Interviewer: The target is a bacterial response regulator with a CheY-like receiver domain and an HTH DNA-binding domain.

Target sequence: MNSLQSPPEFLQAILEGFVDGILVLTHQRQVLYANITAHRLCHRLAGTSVEHVPSEIWQVCEALIESHDLNPEKLFVIESEVECEEMTLRVRVQWLTLDGIECPCLLVRLQDQNQAVQMLAIAEAQNWRLTQRETQVWILRRSGLSRKRIAANLYISEDTVKKHLGNIKAKRQSYLDEEEWRLNYNSHNPNELCSA

Starting nanobody, numbered sequentially along the chain: ELQLVESGGGLVQAGGSLTVSCAASGFTFSDNAMGWSRQAPGKERELVAAISSSGRTVYADTVKGRFTISRDNAKNTLYLQMNSLKPEDTAMYYCAAYILRAGGEWLRMYFYWGQGTQVTVSG

Designer: Every structure and binding effect we discuss is computed, not measured.

Interviewer: In the binder's CDR3, Met109 rests on target Val60, and its backbone hydrogen-bonds to Glu79 and Ser80. What would M109L do to binding?

Designer: It would probably weaken, so the start remains our baseline. No reliable pose emerges to explain why.

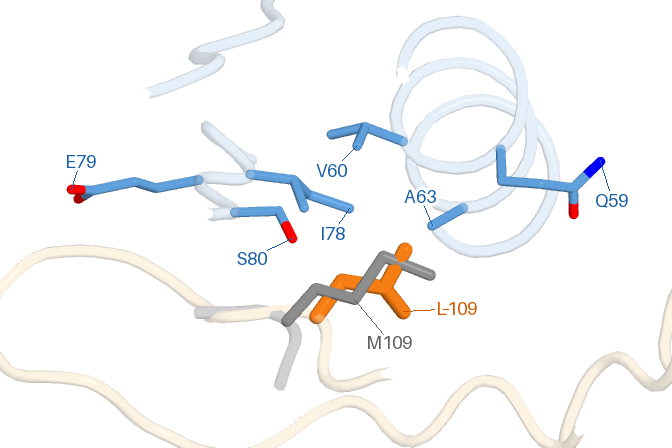
M109L near target Val60, Glu79 and Ser80, with the old side chain gray, the new one orange and target residues blue. Here and below, any dashes link polar atoms that lie close in one sampled model; the text follows the consensus of the predictions, so the two can differ.

Interviewer: Ser53 in CDR2 hydrogen-bonds to target Glu66, while Trp106 in CDR3 lies against target Val77, Glu79 and Arg92. What is the net effect of S53R+W106V?

Designer: A large predicted gain, making this the baseline. Arg53 keeps the backbone bond to Glu66 and leans on that residue, while Val106 touches Glu79. Binder Glu105 gains a backbone bond with target Val77, and binder Phe111 reaches target Val82. Arginine may suit the acidic helix and valine may let the loop settle, but their contributions can't be separated.

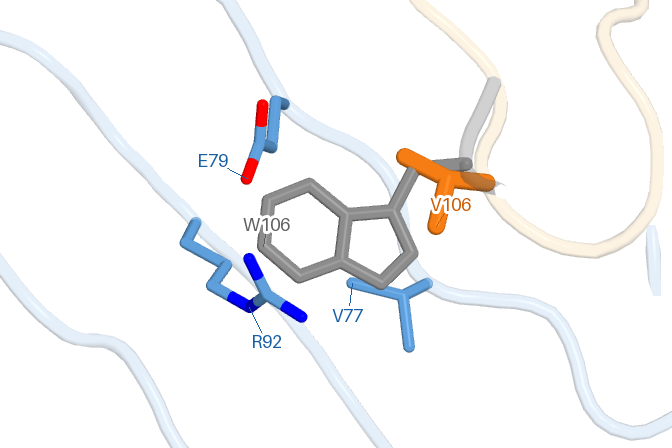
W106V beside target Val77, Glu79 and Arg92.

Interviewer: Val58 in CDR2 only grazes target Arg29, Ser55, Trp58 and Gln59; binder Met109 now touches target Gln59 and Val60. Does V58D+M109L weaken or strengthen the association?

Designer: It is predicted to strengthen it, and both mutations carry forward. Asp58 forms a salt bridge with Arg29. Leu109 keeps the backbone bonds and sits against target Val60 and Ala63. The bridge is a plausible cause, since M109L alone fares worse, though on a different baseline.

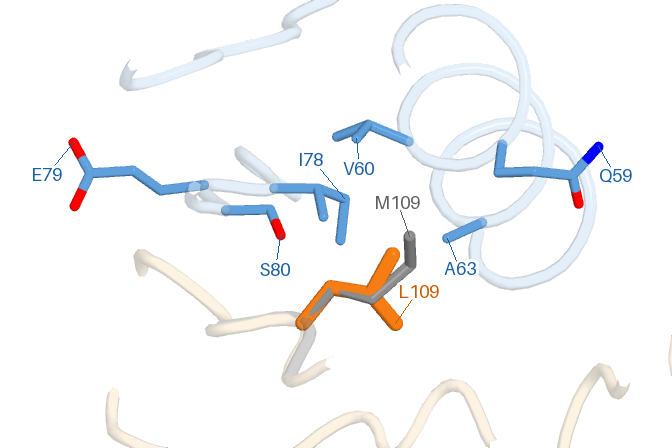
M109L among target Gln59, Val60, Ala63, Glu79 and Ser80.

Interviewer: Leu100 in CDR3 contacts target Ile78. Does L100Y cost us anything?

Designer: Yes, much of the predicted binding, so leucine stays. Tyrosine trades Ile78 for target Ala63 and Leu70, hydrogen-bonding to the Ala63 backbone, and binder Val106 loses a contact with target Val77. The ring is probably too large to sit where leucine does.

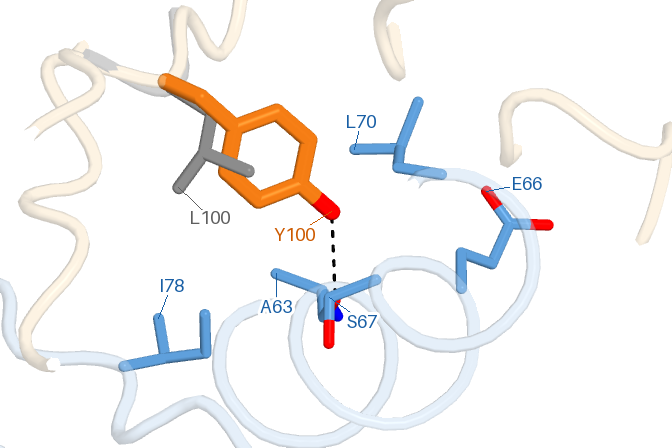
L100Y with target Ala63, Leu70 and Ile78.

Interviewer: In CDR2, Arg56 and Asp58 form salt bridges with target Glu62 and Arg29, respectively. Is R56Y+D58I expected to enhance or reduce affinity?

Designer: It is expected to reduce it sharply, and the baseline stands. The variant can't be placed confidently on the target, so I can only infer that removing both charge pairs is responsible.

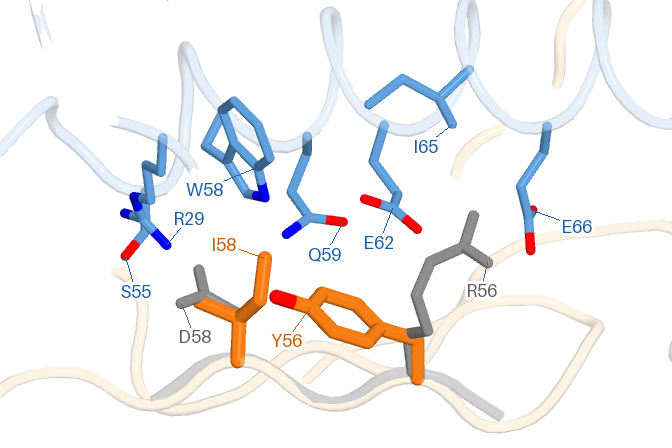
R56Y+D58I laid onto the baseline's pose, near target Arg29 and Glu62.

Interviewer: Suppose only R56V were present, replacing that partner of target Glu62. Would this be a poorer binder?

Designer: Yes, a poorer one in the prediction, so we keep arginine. Valine hardly reaches Glu62, which suggests this position needs a long, positive side chain.

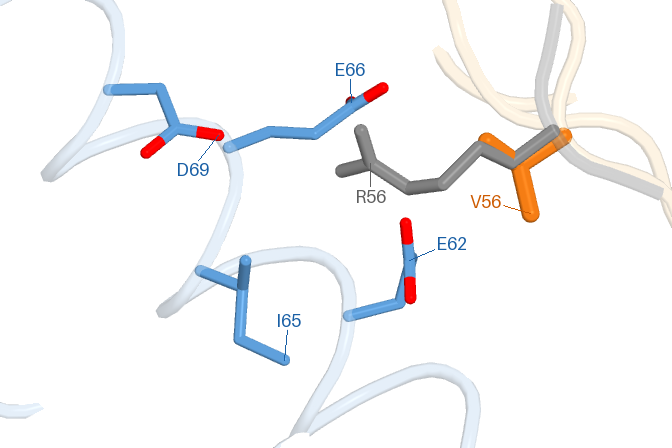
R56V facing target Glu62, Glu66 and Asp69.

Interviewer: In CDR3, Arg108 pairs with the charge of target Glu79, and Phe111 touches target Val82. What would happen with R108N+F111I?

Designer: Probably little change in binding, and the baseline is retained. Asn108 merely brushes Glu79, Ile111 has no steady partner, and binder Leu109 adds packing against target Ser80. The lost contacts may be minor, or the new one may compensate.

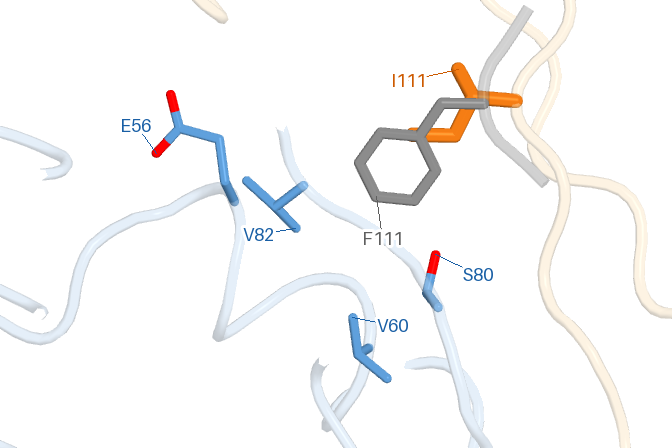
F111I near target Val60, Ser80 and Val82.

Interviewer: Glu105 in CDR3 now only skims target Val77, while binder Leu109 sits on target Val60 and Ala63. What is the net effect of E105F+L109N?

Designer: A net loss in computed binding, so neither is kept. Phe105 lies against Val77 and bonds to it backbone to backbone. Asn109 hydrogen-bonds to target Gln59 and Ser80 but leaves Val60 and Ala63. Binder Val106 and Phe111 also lose target Val77 and Val82. Polar bonds may be a poor exchange for nonpolar packing at 109, though either mutation could be responsible.

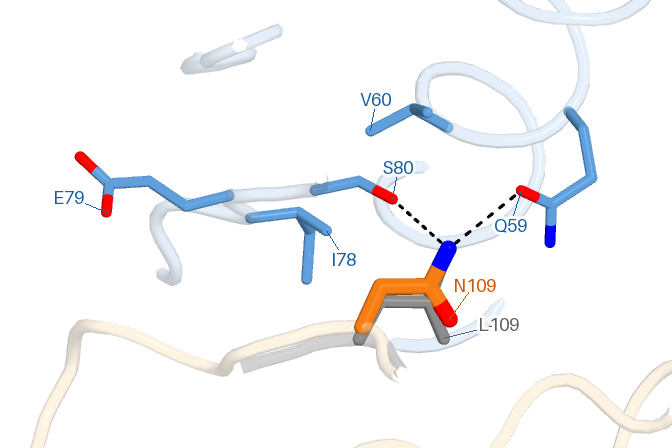
L109N near target Gln59, Val60 and Ser80, with the old binder laid onto the new pose.

Interviewer: Does E105P, at that same light contact with target Val77, weaken or strengthen the association?

Designer: Neither, as modelled, so Glu105 remains. Pro105 makes a backbone bond with Val77, presumably through its carbonyl, since proline has no amide hydrogen to donate.

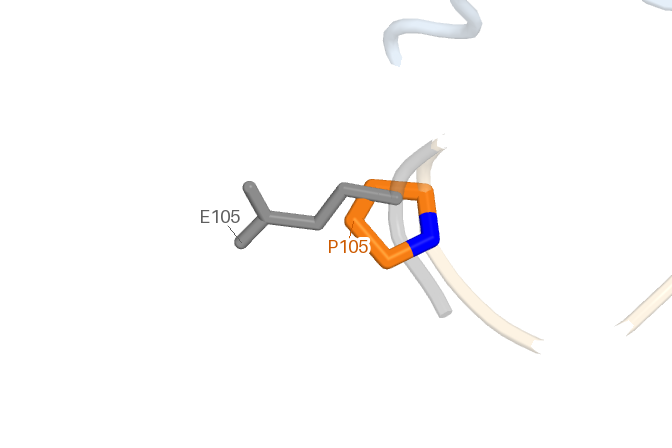
E105P, with no target residue close enough to be drawn.

Interviewer: And does E105L, again by target Val77, cost us anything?

Designer: No, predicted binding holds, and the baseline is unchanged. Leu105 makes the same backbone bond, while binder Val106 slips off Val77. The side chain at 105 seems to matter little.

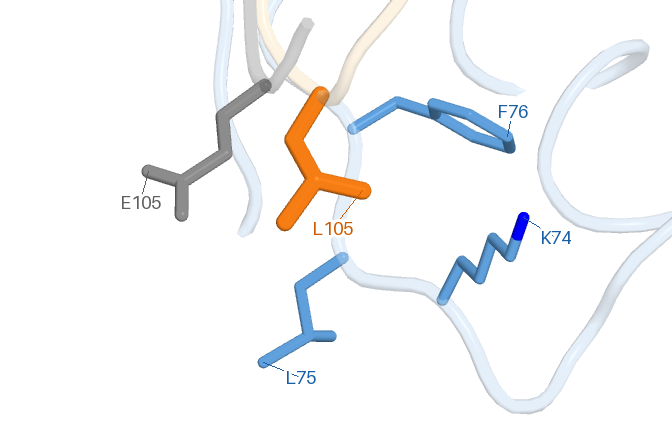
L105 from E105L, near target Lys74, Leu75 and Phe76.

Interviewer: Binder Leu109 touches target Val60 and Ala63, with backbone bonds to Glu79 and Ser80. Should L109I enhance or reduce affinity?

Designer: It is expected to reduce it, so leucine stays. Isoleucine contacts target Val60, Ile78 and Ser80 and keeps the Glu79 bond, but loses Ala63 and the Ser80 bond. Binder Phe111 also leaves target Val82. Branching next to the backbone may fit poorly against this strand.

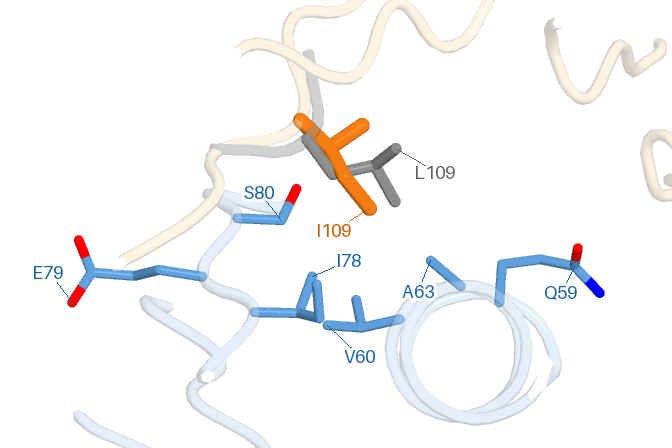
L109I among target Val60, Ala63, Ile78 and Ser80.

Interviewer: Binder Asp58 and Arg108 form salt bridges with target Arg29 and Glu79. Would D58W+R108A make a poorer binder?

Designer: Yes, a far poorer one by prediction, and it is set aside. The new tryptophan lies against target Arg29 and Ser55, and Ala108 scarcely meets Glu79. Both bridges go, but since R108N+F111I is tolerated, I suspect position 58 more.

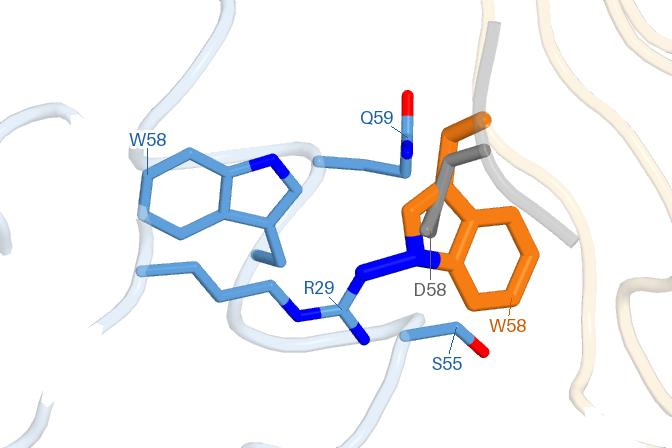
D58W beside target Arg29, Ser55, Trp58 and Gln59.

Interviewer: Ala50 in CDR2 is just within reach of target Gln59, and binder Asp58 pairs with target Arg29. What would A50L+D58S do?

Designer: Binding would probably weaken greatly, so the baseline holds. Leu50 presses on Gln59, which also gains a hydrogen bond from binder Tyr98 and contact with binder Phe111. Binder Arg53 adds a salt bridge to target Glu66. Yet Ser58 only grazes Arg29. That lost bridge may outweigh the additions, or Leu50 may crowd the site.

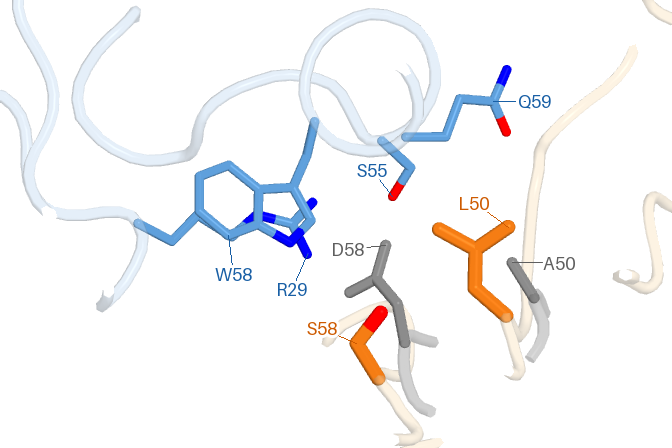
A50L+D58S near target Arg29 and Gln59.

Interviewer: Binder Arg53 lies along target Glu66 and Leu70, its backbone bonded to Glu66. What is the net effect of R53W?

Designer: A predicted loss, so arginine is retained. Tryptophan touches both residues, but hydrogen-bonds to Glu66 through its side chain instead. Positive charge probably suits this acidic patch better.

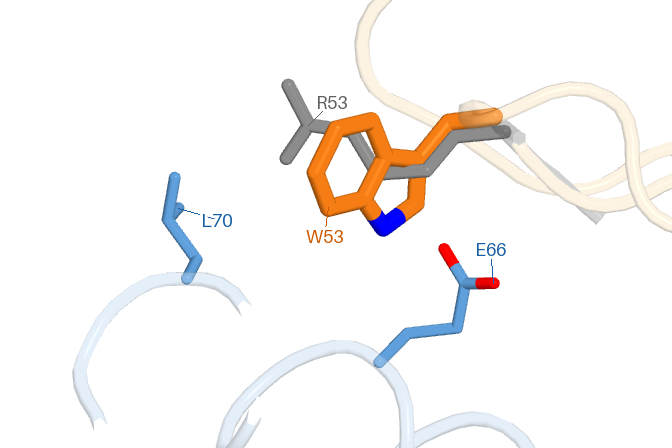
R53W against target Glu66 and Leu70.

Interviewer: Tyr98 in CDR3 rests against target Gln59. Does Y98M weaken or strengthen the association?

Designer: It strengthens the modelled association and joins the baseline. Met98 still touches Gln59, and binder Phe111 loses target Val82, so the contacts don't explain the gain.

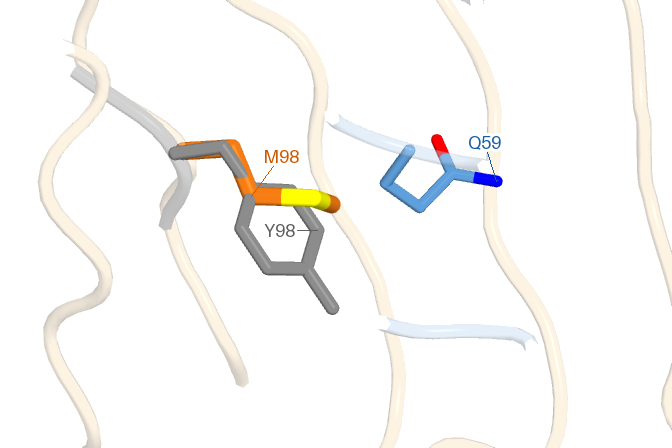
Y98M beside target Gln59.

Interviewer: Which variant ranks best overall?

Designer: S53R+V58D+Y98M+W106V+M109L, predicted to bind far better than the start, with a confidently modelled interface.

Its sequence: ELQLVESGGGLVQAGGSLTVSCAASGFTFSDNAMGWSRQAPGKERELVAAISRSGRTDYADTVKGRFTISRDNAKNTLYLQMNSLKPEDTAMYYCAAMILRAGGEVLRLYFYWGQGTQVTVSG

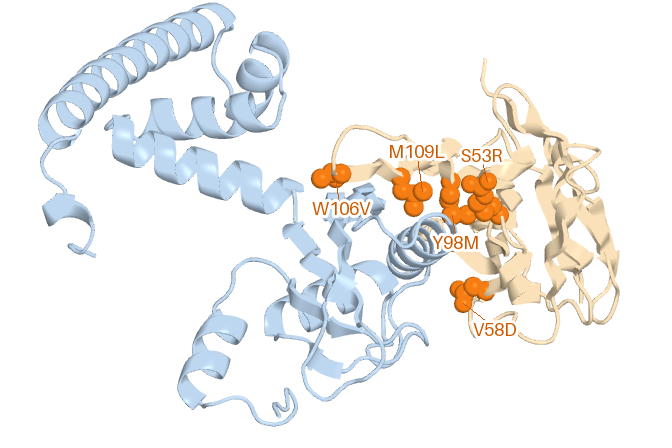
The final complex, with the target pale blue, the binder pale orange and side chains that differ from the start as orange spheres.

Interviewer: What does this target want from a binder?

Designer: The predictions favor complementary charges in CDR2: Arg53 and Arg56 along the target helix bearing Glu62, Glu66 and Asp69, and Asp58 opposite target Arg29. Every variant that replaces Asp58 fares far worse, though each carries a second mutation.

In CDR3, they favor Leu107 and Leu109 pairing backbones with the target strand at Val77 and Glu79, Leu100 against target Ile78, and methionine at 98. Val106 and Leu109 suit the best variant, but neither shows a benefit on its own. Side chains at binder positions 105, 108 and 111 appear more forgiving.

They argue against removing the CDR2 charges, or placing tyrosine at 100 or isoleucine, and perhaps a polar residue, at 109, even when new contacts appear.